Interviewer: The target is a flagellar basal body rod protein from Desulfovibrionaceae: MSIDVNVQALGGFATAAAVTANNVANSNTPGFKQSRTEFETGPDGEGMRVGSIDVDNSPGPAIPASGLPEDGGPARLAPGLIEGSNTDIGTQMVDLGLVQNAYAANVAAVRTQDQLAGTVLDMIA

The starting nanobody, numbered sequentially along its chain, is: QVQLVESGGGSVQAGGSLRLSCAASGSTFILIAMGWFRQAPGKEREGVAALLTLTGSTYYADSVKGRFTVSLDNAKNTVYLQMNSLKPEDTALYYCAAKGHPVEGNRLSEPYTYWGQGTQVTVSA

Designer: Every structure and binding outcome here is a computational prediction, and none comes from an assay.

Interviewer: What happens with T53→P/R107→Y in the nanobody?

Designer: Computed binding goes down sharply, and no reliable pose emerges. T53 in CDR2 has no steady contact, but R107 in CDR3 hydrogen-bonds to target S35 and the K33 backbone. Either losing those bonds or stiffening CDR2 could be responsible. The starting design remains the template.

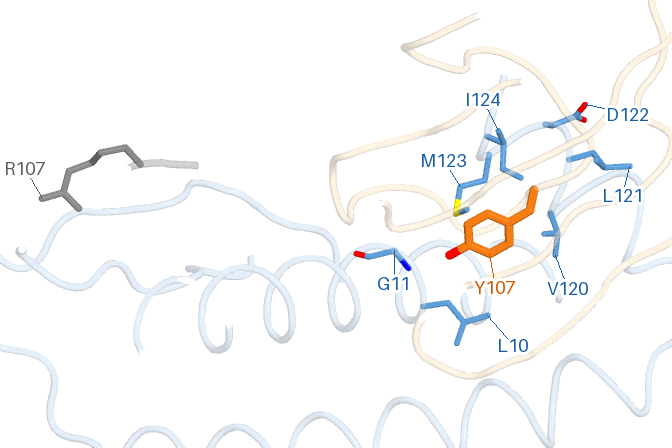
R107→Y overlaid on the template's pose near target L10 and V120 to I124, with old side chains gray, new ones orange and target residues blue. The close-ups each come from a single predicted structure, whose polar contacts are dashed; the text follows the consensus of the predictions, so the two can differ.

Interviewer: And A50→K/Y59→H/R107→E?

Designer: Again computed binding drops steeply, leaving the pose uncertain. In CDR2, A50 rests against target L121 and Y59 covers V110, L116, A117 and V120. That nonpolar surface probably suits neither lysine nor histidine, though the charge reversal at 107 could also matter.

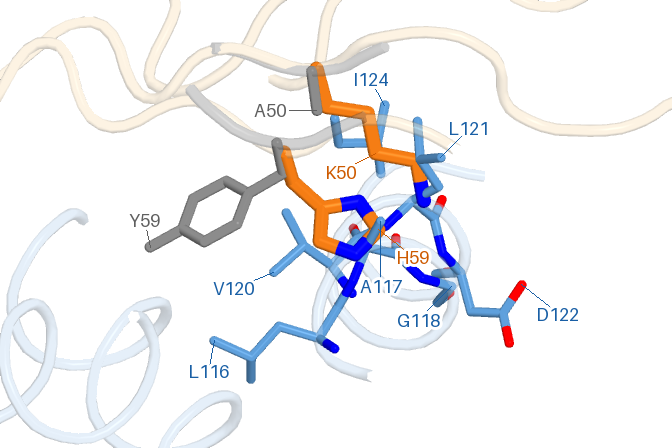
Y59→H/A50→K overlaid on the template's pose near target L116, V120 and L121.

Interviewer: What about N106→A/T113→P, both in CDR3?

Designer: Computed binding goes down, with no dependable pose. N106 lies against target F32, and T113 hydrogen-bonds to the target's I124 backbone. Alanine offers less surface, and proline cannot donate a hydrogen bond, so either may contribute.

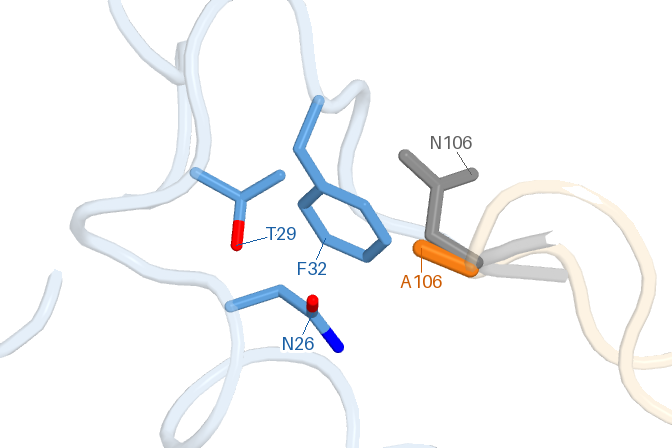
N106→A beside target N26, T29 and F32.

Interviewer: How does A33→K/L108→Y fare?

Designer: It brings a large fall in computed binding and an unresolved pose. A33 in CDR1 meets target I124, while L108 in CDR3 sits against helical A18, V19 and N22. Both replacements are bulkier and more polar, which may crowd these contacts.

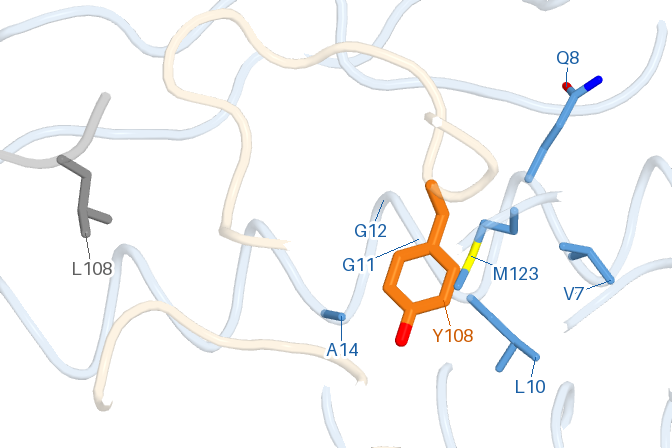
L108→Y overlaid on the template's pose near target V7, L10, A14 and M123.

Interviewer: Next is A50→T/T55→Q/L108→F.

Designer: Computed binding goes far down, and the nanobody cannot be placed reliably. The original residues touch target L121, Y103 and the helix around V19, respectively. All grow larger, so crowding is plausible, but I cannot say where.

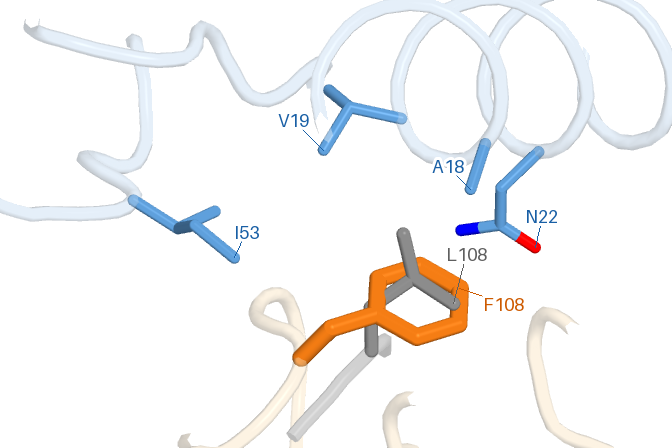
L108→F overlaid on the template's pose near target A18, V19, N22 and I53.

Interviewer: What does I30→V/T55→M/E110→M do?

Designer: Computed binding goes up greatly, making this the template. In CDR3, E110 had no steady partner, whereas M110 lies along target strand residues V50 to I53. M55 in CDR2 keeps target Y103 and adds A104. Flexible, nonpolar methionines plausibly cover more surface, although the substitutions share the credit. The gain comes despite V30 in CDR1 only grazing target A18, and R107 losing its earlier hydrogen bonds.

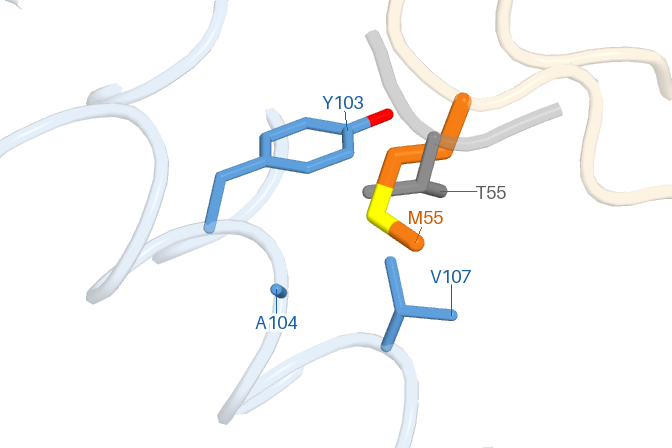
T55→M beside target Y103, A104 and V107.

Interviewer: From there, K99→P/L108→P/S109→K?

Designer: Computed binding falls heavily, with no trustworthy pose. K99 hydrogen-bonds to the target's M123 backbone and leans on I124, while S109 only brushes target I53. The prolines remove K99's amine and L108's bulk, and may distort CDR3.

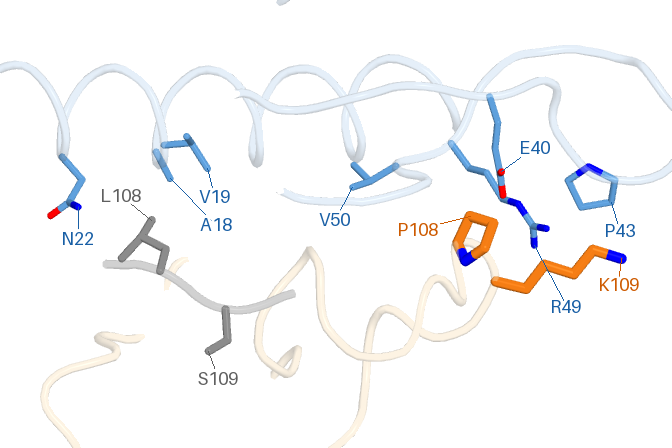
L108→P/S109→K overlaid on the template's pose near target V19, N22, E40 and R49.

Interviewer: And H101→K/L108→V/T113→P?

Designer: Down goes computed binding, by a wide margin, and the pose is unsettled. H101 in CDR3 hydrogen-bonds to target T15, and T113 to the I124 backbone. Proline at 113 has now accompanied two losses, but neither separates it from its companions.

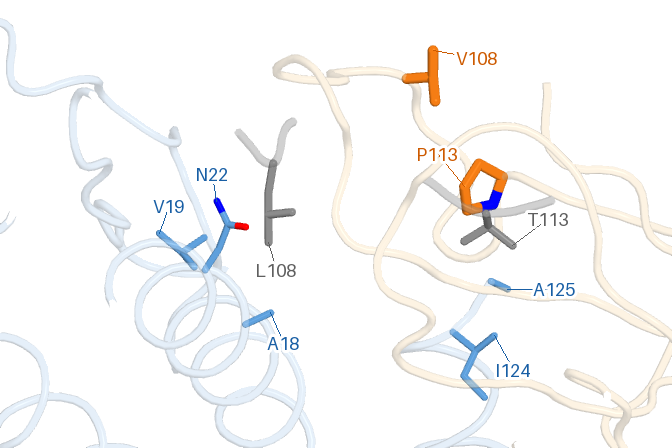
L108→V/T113→P overlaid on the template's pose near target V19, N22, I124 and A125.

Interviewer: What comes of S57→H/H101→L?

Designer: Computed binding goes up, and both substitutions join the template. In CDR2, S57 hardly reached target V107, but the larger histidine settles against it. L101 still touches target T15 without the hydrogen bond, which suggests that nonpolar contact suffices there. Nanobody M55 also gains target Q100, and P111 gains T15.

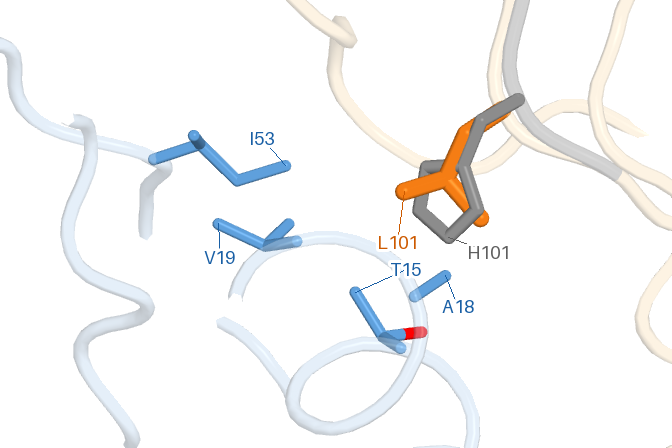
H101→L beside target T15, A18, V19 and I53.

Interviewer: Then L52→Y/T53→P/L108→V?

Designer: Computed binding rises, so this becomes the template. L52 in CDR2 made only glancing contacts, while tyrosine's broad ring spans target A14, V120 and I124. Neighbouring L54 trades target Y103 for A18, A21 and a backbone hydrogen bond to Q100. P53 has no steady contact but may help shape the loop, and V108 retains only target N22. Both appeared in earlier losses, so their effects seem to depend on context.

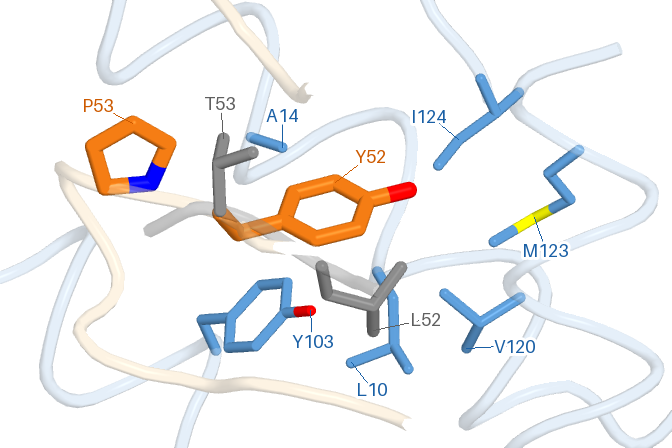
L52→Y/T53→P beside target A14, Y103, V120 and I124.

Interviewer: How about G35→Q/Y59→R/V108→R?

Designer: Computed binding goes down, and the pose shifts. R59 forms a salt bridge with target D114, Q35 in CDR1 bonds to the target's V120 backbone, and R108 moves onto target I53 and V55. But Y59's contacts with target Y103, L116 and A117 disappear, as does framework F37's with L121. The new polar bonds apparently do not repay the lost fit.

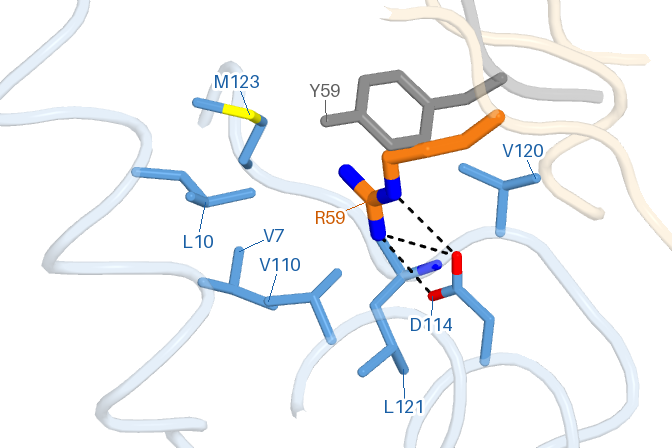
Y59→R beside target V110, D114, V120 and L121.

Interviewer: What follows from L31→T/E104→D/R107→Y?

Designer: Computed binding is about level, and the template stays. Position 31 in CDR1 skims target A18 either way, and 104 in CDR3 has no steady partner. Y107 keeps target V55 but loses arginine's hydrogen bond to N57, so that bond looks dispensable.

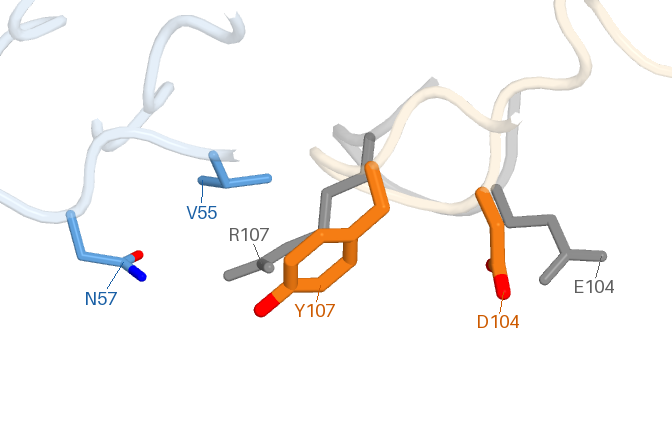
R107→Y/E104→D with target V55 and N57.

Interviewer: And Y52→L/R107→D?

Designer: Computed binding goes down a long way. L52 touches target Y103 instead of bridging A14, V120 and I124, and nanobody L54 loses the contacts it gained in step ten. Short, charged D107 no longer reaches target V55 or N57. This fits a useful role for Y52, though the substitutions cannot be disentangled.

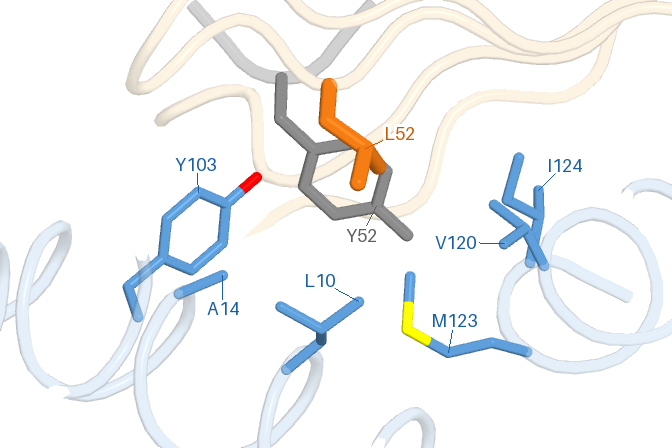
Y52→L beside target A14, Y103, V120 and I124.

Interviewer: What about L31→F/A97→T/L101→I?

Designer: There is a steep decline in computed binding, which the contacts do not explain. F31 and T97, in CDR1 and CDR3, still only graze target A18 and I124, respectively. Isoleucine at 101 meets target A18 and V19, as leucine now does.

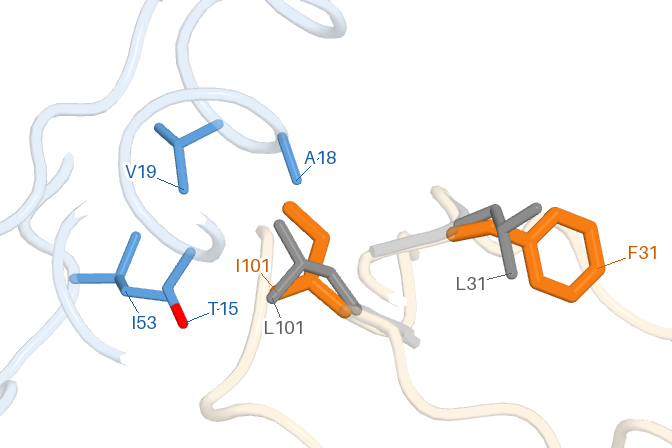
L101→I/L31→F with target T15, A18, V19 and I53.

Interviewer: Next, I32→V/M34→V/P111→R?

Designer: Computed binding goes down. In CDR1, V32 keeps target A14 and T15, and position 34 stays marginal. R111 even adds a hydrogen bond to target T15. Smaller side chains or the loss of proline's rigidity in CDR3 might matter, but the contacts show no cause.

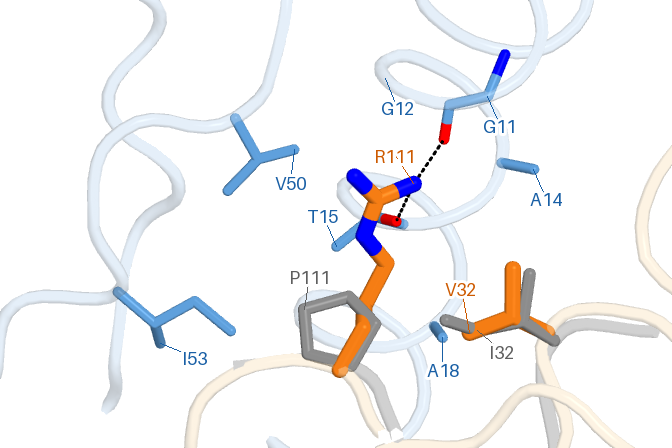
I32→V/P111→R beside target A14, T15, V50 and I53.

Interviewer: And G105→N/R107→Y?

Designer: Computed binding holds roughly steady, so neither is kept. Position 105 in CDR3 remains without a stable contact. Y107 keeps target V55, adds F32 and K33, and bonds to the K33 backbone instead of N57. Nanobody N106 gains target N22 and N26, yet these additions bring no clear benefit.

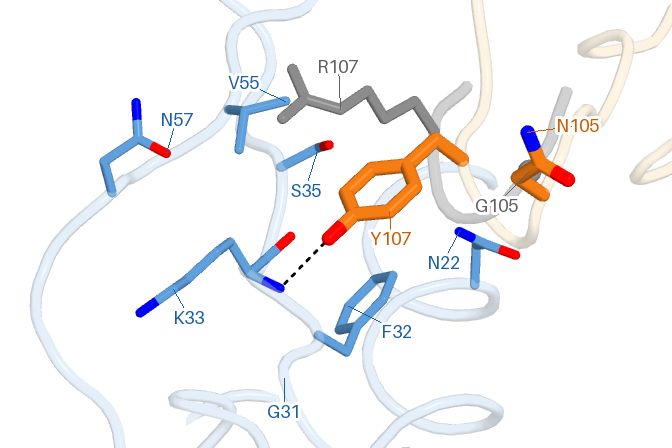
R107→Y/G105→N near target F32, K33, V55 and N57.

Interviewer: Which design comes out best?

Designer: The template from step ten, carrying I30→V/L52→Y/T53→P/T55→M/S57→H/H101→L/L108→V/E110→M. Its computed binding is far above the start, with a confidently modelled interface: QVQLVESGGGSVQAGGSLRLSCAASGSTFVLIAMGWFRQAPGKEREGVAALYPLMGHTYYADSVKGRFTVSLDNAKNTVYLQMNSLKPEDTALYYCAAKGLPVEGNRVSMPYTYWGQGTQVTVSA

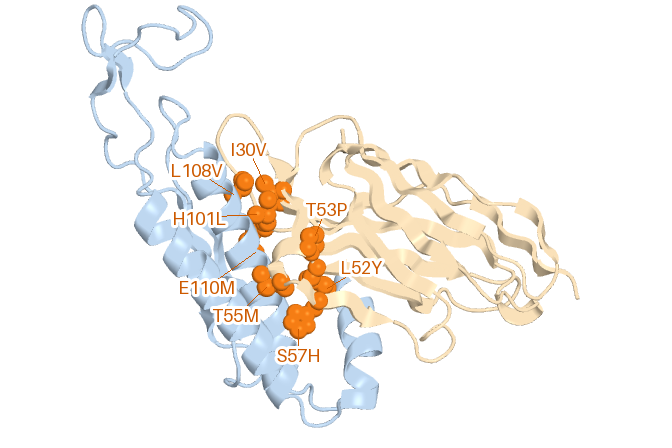
The final complex, with the target pale blue, the nanobody pale orange and side chains differing from the start as orange spheres.

Interviewer: What does this target want from a binder?

Designer: The predictions favor broad, mostly nonpolar coverage. The target helix from A14 to N22 takes aliphatic side chains from nanobody V30, I32, L54, L101 and V108. The target's C-terminal stretch suits aromatics at nanobody 37, 52, 59 and 115, a small residue at 33, and hydrogen bonds to its backbone from K99 and T113. Methionine at 55 and histidine at 57 cover the helix around target Y103, while methionine at 110 covers the V50 to I53 strand. Nanobody position 107 accepts arginine or tyrosine against target V55 in the improved template.

The predictions disfavor combinations with lysine at nanobody 33 or 50, acids at 107, aromatics at 108, replacements for Y59, or proline at 99, 108 or 113. These warnings concern grouped substitutions, so individual blame is uncertain. Extra hydrogen bonds or salt bridges are no guarantee of better computed binding, especially when nonpolar contacts are given up.